# Substitutions in a minibinder against MsrB

The target is bacterial peptide methionine sulfoxide reductase MsrB.

Target sequence: MEKVKMNFVEKDHKFEITVDNKEWEKRLGPTRYFICREAGTERPFTGEYNDHTEKGVYYSAATLEPLFDSKDKFESGCGWPSFTKPITENAVLYREDHSHGMHRIEVLDAKSGSHLGHVFNDGPEPTGLRYCINSAALIFVKEGESKPEFNPY

Starting binder sequence: QSLPRRLMKKFDKMLLKFVDKYKVQGLSEEEGKKLMKKTLEEFVEMIKAAKAKKPQALIDDAMYHFWYFLENDAEKFAPLFQEAKELLQ

Here is the predicted structure of the unmutated complex.
């Protein structure tokens, strides 16, 4: 089984990209802002990438940093895009999430602290992990194409 | 569609019926809990009958869908999801 190192956010962590919420809302638009900055969840089975199978890379909508590779995507049936691991160890950070009477591990864009979704230990080989990620937090770039400029709206 | 996907879509149909009765038609919290308990027991039986490979993951996913639709009210029902997972053991 492939082990994924989970680097948890420390209390005093400073993210590399820190702009105020008005600027985030301008860059992301209301839907992506709700998901990425207010830790919202998109409706199950409705996300753009839930059934998406093309080869390429999923970038952060907030930072345009690479987060997930299509080779690590799998159909989990959970209603959100699912991945077995991030594209690199440093692409994401983790935070304990005890909200709403649940105990989950939140997955964050490492550069901005934007909410992506959650990770679970019920995934398939090779990692045993299931990263359940909101489509609205991602921008897919097909293999061989250029990623968009910043502020993709 | 994969088996987990088919089961979760069935659960969502059951869940939307629950939401209509509980939030729109105004069931009491007590009656809502009774209805959700019955709904989850039915879903557990569907999971068992289908011989799903990761049955407890389906209950976890059902809870996440429930949170999406019930929002702040969902906390009141969280123990019922744990009970449903225990029925799978």
């Amino acid at each position: 089984m492939e082990k994924v190192k989970m680097n948890f956010v420390e209390k005093d962590h400073k993210f590399e990209i820190t702009v105020d919420n008005k600027e985030w809302e301008k860059r992301l638009g209301p839907t992506r802002y709700f998901i990425c900055r207010e830790a919202g969840t998109e409706r199950p089975f409705t996300g753009e990438y839930n059934d998406h199978t093309e080869k390429g890379v999923y970038y952060s909508a907030a930072t345009l940093e690479p987060l997930f590779d299509s080779k690590d995507k799998f159909e989990s049936g959970c209603g959100w895009p699912s991945f077995t691991k991030p594209i690199t160890e440093n692409a994401v950070l983790y935070r304990e999430d005890h909200s709403h009477g649940m105990h989950r591990i939140e997955v964050l864009d490492a550069k901005s602290g934007s909410h992506l979704g959650h990770v679970f230990n019920d995934g398939p080989e090779p990692t045993g992990l299931r990263y359940c990620i909101n489509s609205a937090a991602l921008i897919f770039v097909k293999e061989g194409e250029s990623k968009p400029e910043f502020n993709p709206y | 569609q994969s088996l987990p996907r088919r089961l979760m879509k069935k659960f969502d149909k059951m869940l939307l019926k629950f939401v209509d009765k509980y939030k729109v038609q105004g069931l009491s919290e007590e009656e809502g809990k009774k209805l959700m308990k019955k709904t989850l027991e039915e879903f557990v039986e569907m999971i068992k009958a289908a011989k799903a490979k990761k049955p407890q993951a389906l209950i976890d996913d059902a809870m996440y869908h429930f949170w999406y639709f019930l929002e702040n009210d969902a906390e009141k029902f969280a123990p019922l999801f744990q009970e449903a997972k225990e029925l799978l053991q």

Every structure and effect on binding described here is a computed prediction, presumably reasonable but not measured.

## Trial 1: L16I

With L16I, predicted binding goes down. L16, on the binder's first helix, only grazes target R43, and with isoleucine there the binder can no longer be placed reliably. So marginal a contact hardly explains the loss, though a β-branched side chain may sit less comfortably in the helix. The starting design remains the baseline.

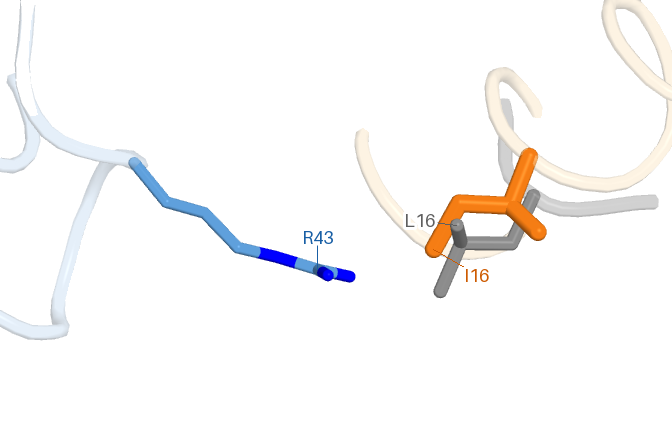
L16I near target R43, with the old side chain in gray, the new one in orange and the target residue in blue. Dashes in these pictures mark polar contacts in a single prediction; only those that persist from model to model count as bonds in the text.

## Trial 2: D12V

The D12V variant looks, in the prediction, like a worse binder than the baseline. D12, also on helix 1, lies against target F45, whereas the valine variant finds no convincing docking position. A hydrophobic group might seem a natural partner for that ring, but the site may prefer something small and polar. D12 stays.

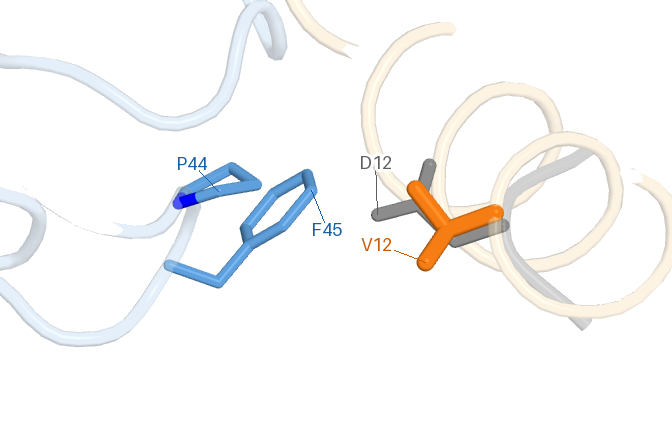
D12V beside target P44 and F45.

## Trial 3: A57S

All told, the A57S variant is expected to bind more weakly. A57, on binder helix 3, rests against target D122, and with serine the placement of the binder becomes uncertain. Perhaps the hydroxyl is hard to accommodate, or serine's lower helix propensity is to blame. Alanine is retained.

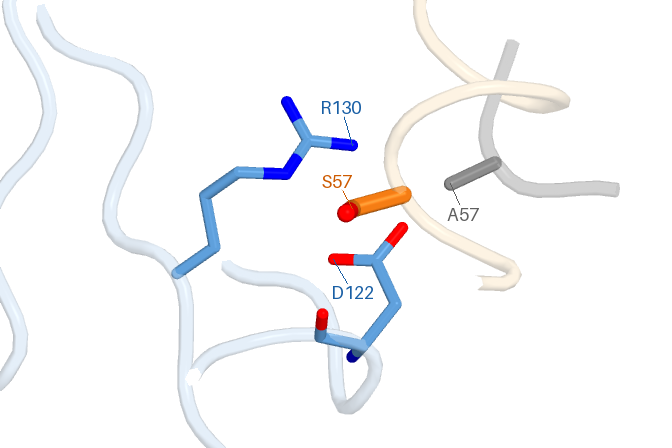
A57S laid onto the earlier design's pose, with target D122 and R130.

## Trial 4: E75D

E75D is probably a neutral change for predicted binding. E75, on binder helix 4, leans on target H100, and aspartate does the same. The charge is preserved, and the contact apparently tolerates a side chain shorter by one methylene. The baseline keeps E75.

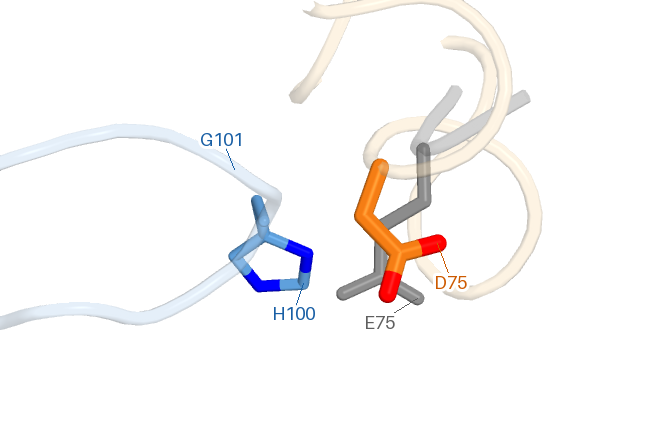
E75D next to target H100 and G101.

## Trial 5: E71P

As a variant of the baseline, E71P is predicted to be a stronger binder. E71, in helix 4, has no consistent partner on the target. With proline, the backbone at this position hydrogen-bonds to target H100, while binder E75 loses its contact with that histidine. Replacing the glutamate may let the main chain settle closer to the target loop. E71P joins the baseline.

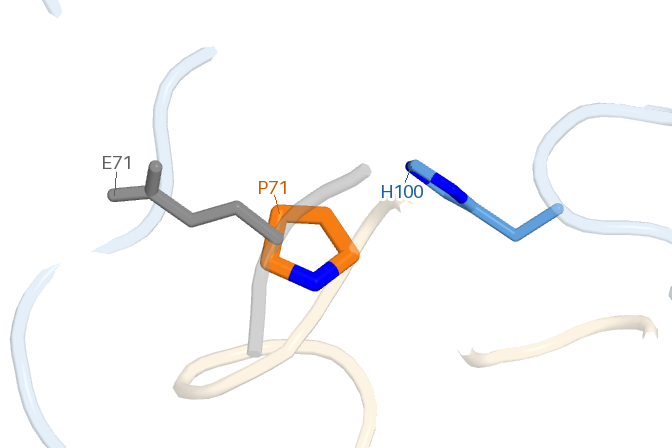
E71P and target H100.

## Trial 6: K54T

Given K54T, we would expect greatly diminished binding. From a binder loop, K54 reaches out to hydrogen-bond with the backbone of target D122 and G123. The threonine variant has no well-defined bound arrangement. Threonine is uncharged and probably too short to span the gap, which suggests that the lysine anchors this edge of the interface. K54 stays.

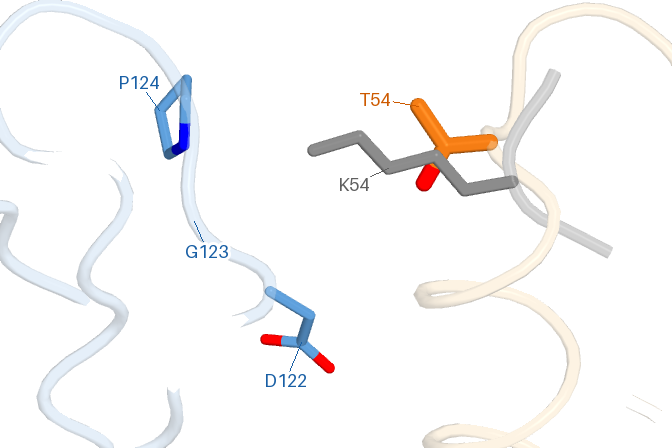
K54T laid onto the earlier design's pose, with target D122, G123 and P124.

## Trial 7: D12M

With D12M, predicted binding falls steeply. In the present baseline D12 only brushes target P44 and F45, yet methionine leaves the binder without a dependable placement. The contacts do not account for an effect this large. Since valine also fares badly, the aspartate's charge or polarity may matter more than its packing, and it is kept.

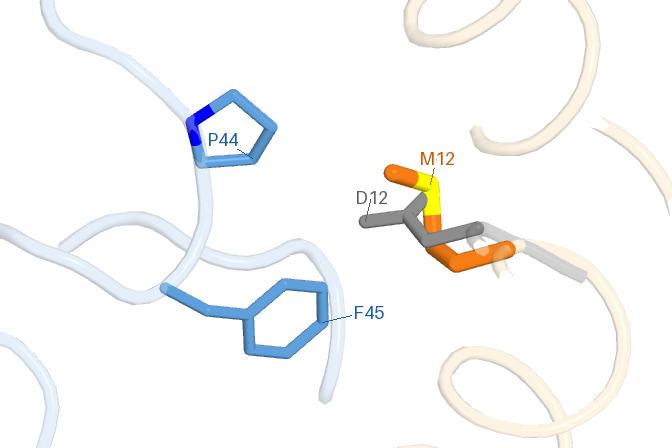
D12M beside target P44 and F45.

## Trial 8: D61S

As modelled, the D61S variant looks like a poorer binder than the baseline. D61, on helix 3, sits against target C78 and forms a salt bridge with R130 on a target strand. Serine scarcely reaches either residue. Losing both the charge pairing and the close fit is the likely cost, and the baseline is unchanged.

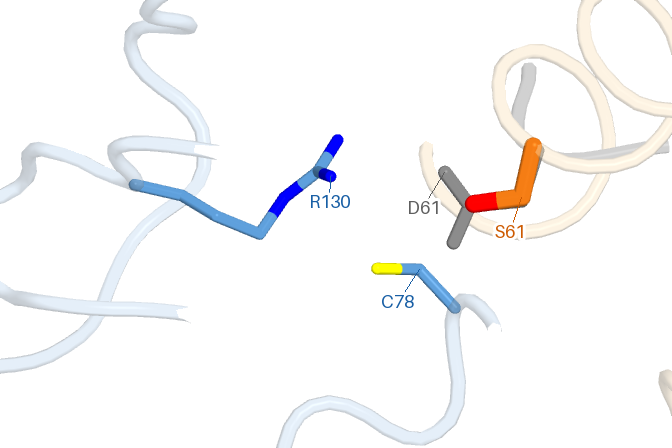
D61S with target C78 and R130.

## Trial 9: Y64M

Overall, the Y64M variant is predicted to bind far more strongly. In the baseline, Y64 on helix 3 contacts target R104 and F120. Methionine keeps F120 and trades R104 for W80, and its flexible thioether may fit against these aromatic rings better than a rigid phenol can. Elsewhere, binder A78 comes to rest on target G101, and the backbone hydrogen bond from binder P71 to target H100 disappears, hinting at a shift of helix 4. Y64M is carried forward.

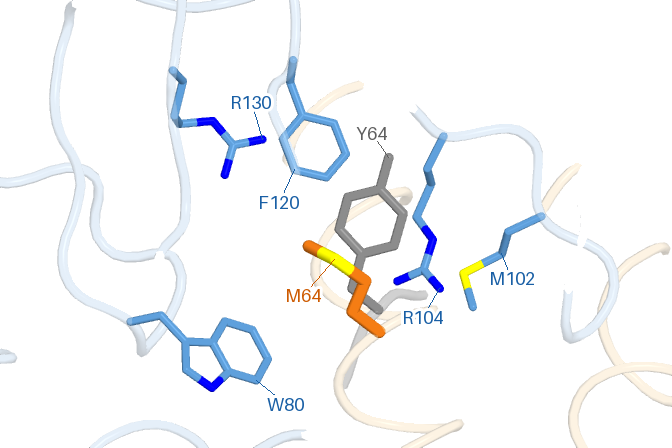
Y64M among target W80, M102, R104, F120 and R130.

## Trial 10: M63Q

M63Q probably makes a better binder, according to the prediction. Both the old and the new side chain, on helix 3, lie against target M102, so the contacts offer no clear explanation. Glutamine has a similar length, and its polar tip may be better suited to any exposure to solvent. M63Q enters the baseline.

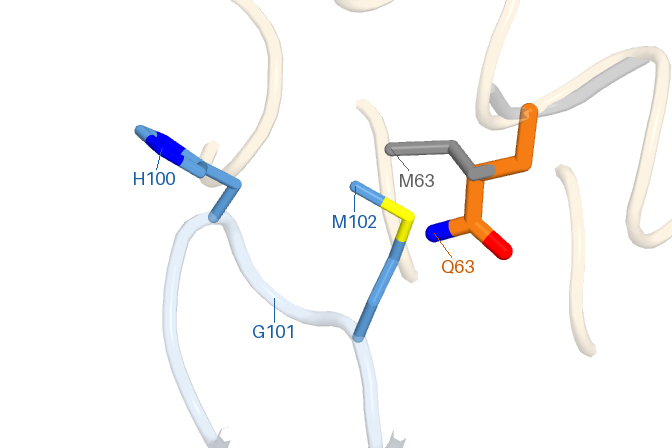
M63Q by target H100, G101 and M102.

## Trial 11: F69E

Relative to the baseline, F69E is computed to be a much weaker binder. F69, on helix 3, packs against target R43, and glutamate replaces that contact with a salt bridge. The pairing looks attractive, but a surface salt bridge must compete with water, whereas an aromatic ring can cover a broad stretch of an arginine side chain. That coverage seems to be worth much more here. F69 is retained.

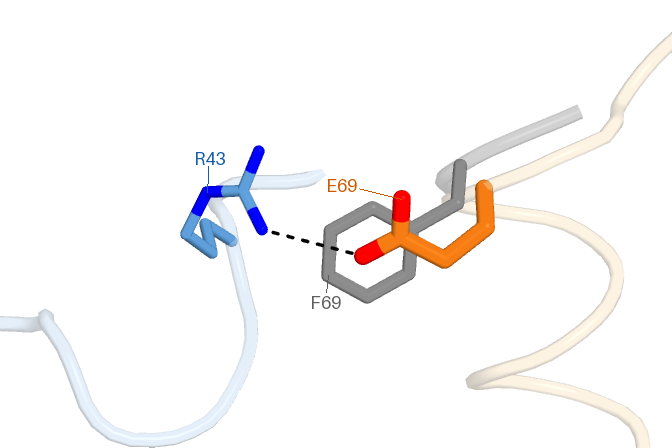
F69E and target R43.

## Trial 12: K54R

With K54R, binding is expected to be diminished. Arginine preserves the hydrogen bonds to the backbone of target D122 and G123, but loses the packing that lysine makes against D122. Taken with the threonine result, this suggests that the loop position depends on lysine's slender shape as well as its reach and charge. The baseline keeps lysine.

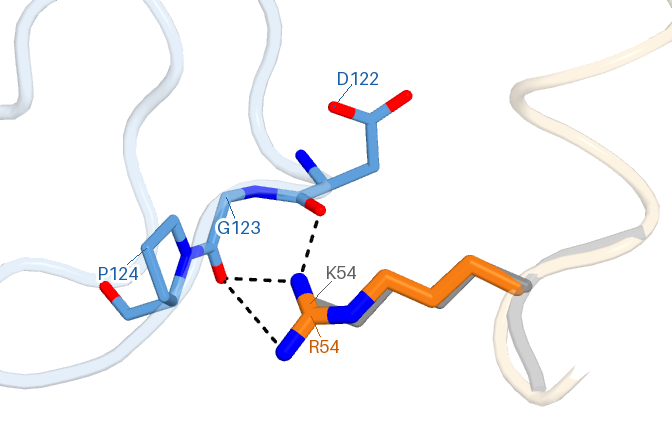
K54R with target D122, G123 and P124.

## Trial 13: R5K

For R5K, the predicted change in binding is downward. R5, on helix 1, lies on target F45 and forms a salt bridge with target D51, and lysine does both too. The contacts therefore leave the loss unexplained, although the flat guanidinium may meet the ring and the carboxylate with better geometry. R5 stays.

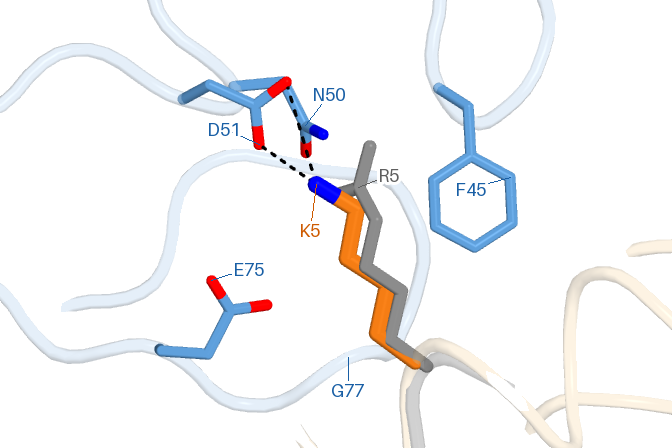
R5K among target F45, N50, D51, E75 and G77.

## Trial 14: W67I

The W67I variant looks like a better binder than the baseline in the prediction. W67, on helix 3, touches target T41, H100 and M102 and hydrogen-bonds to H100. Isoleucine keeps only the packing against H100 and M102, but binder D60 and M64 now also meet target M102. Removing the bulky indole may allow the helix to close more snugly around that methionine. W67I is carried forward.

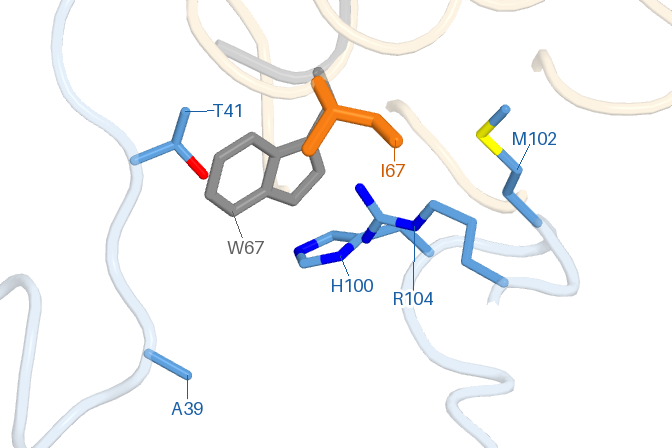
W67I with target A39, T41, H100, M102 and R104.

## Trial 15: P71G

On balance, the P71G variant is predicted to bind no differently. By now P71 makes only glancing contact with target H100. Glycine restores the backbone hydrogen bond to it, while binder A74 loses its packing there, and the two changes may cancel. Since glycine serves as well as proline, the earlier gain may owe more to removing glutamate than to proline's rigidity. P71 remains.

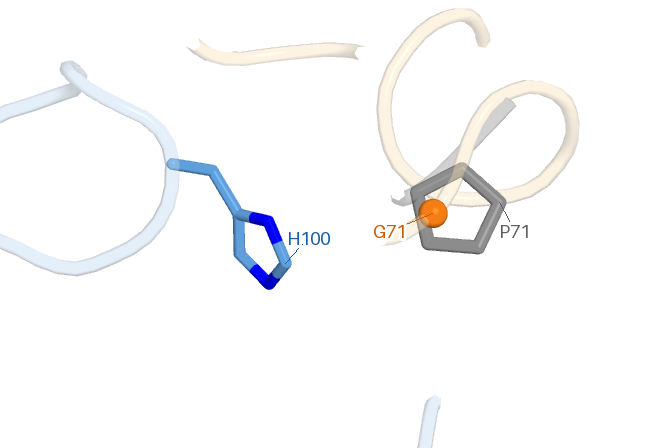
P71G and target H100.

## Trial 16: Q63Y

Q63Y is probably a worse binder, as computed. Tyrosine keeps glutamine's contact with target M102 and adds a hydrogen bond to the backbone of target H100, but binder M64 and I67 both lose their hold on M102. The larger ring seems to gain its hydrogen bond at the expense of its neighbors' packing. Q63 is kept.

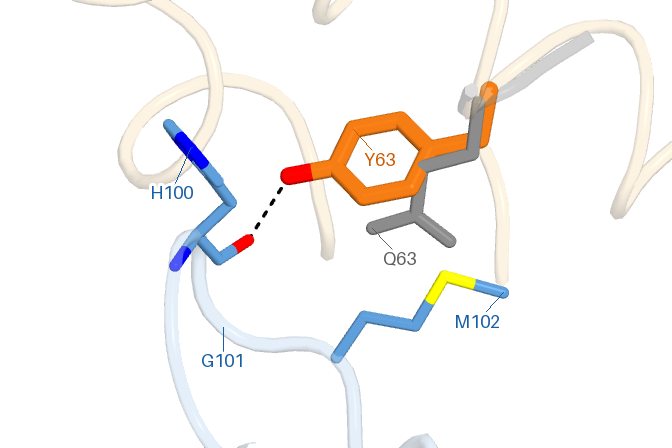
Q63Y by target H100, G101 and M102.

## The final design and what MsrB wants from a binder

The best design of the series is M63Q/Y64M/W67I/E71P. It is predicted to bind far better than the starting design, and its interface is modelled with confidence.

Final binder sequence: QSLPRRLMKKFDKMLLKFVDKYKVQGLSEEEGKKLMKKTLEEFVEMIKAAKAKKPQALIDDAQMHFIYFLPNDAEKFAPLFQEAKELLQ

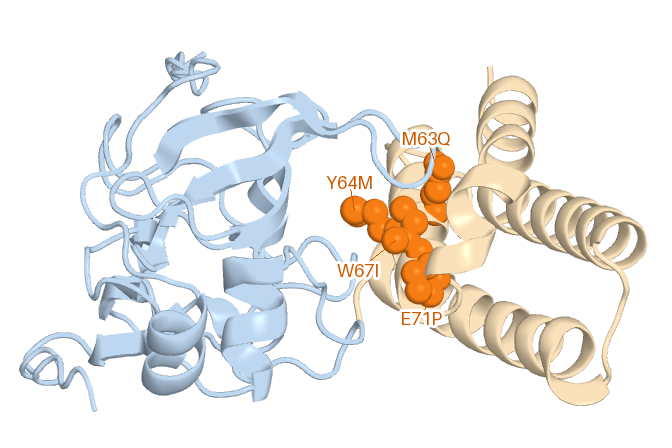
The whole final complex, with the target in pale blue, the binder in pale orange and the side chains that differ from the start as orange spheres.

Binder helix 3 carries most of the interface. Where it meets target W80, H100, M102 and F120, the predictions favor medium-sized side chains over large aromatics: glutamine at 63, methionine at 64 and isoleucine at 67. They also favor a small alanine at 57, aspartate at 61 to pair with target R130, and phenylalanine at 69 against target R43. Binder H65 and Y68 together cover the target loop from T41 to F45, though neither is varied here.

Around this core, the predictions favor binder K54 for the backbone of target D122 and G123, and binder R5 for target F45 and D51. On helix 1, D12 and L16 are best left alone despite their sparse contacts. Helix 4, facing target H100, is more forgiving, accepting proline or glycine at 71 and either acid at 75.

The changes to avoid, on these predictions, are hydrophobic residues at 12, serine at 57 or 61, an acid in place of the ring at 69, and even conservative swaps at 5, 16 and 54. An added hydrogen bond or salt bridge does not appear to help when it costs packing against this surface.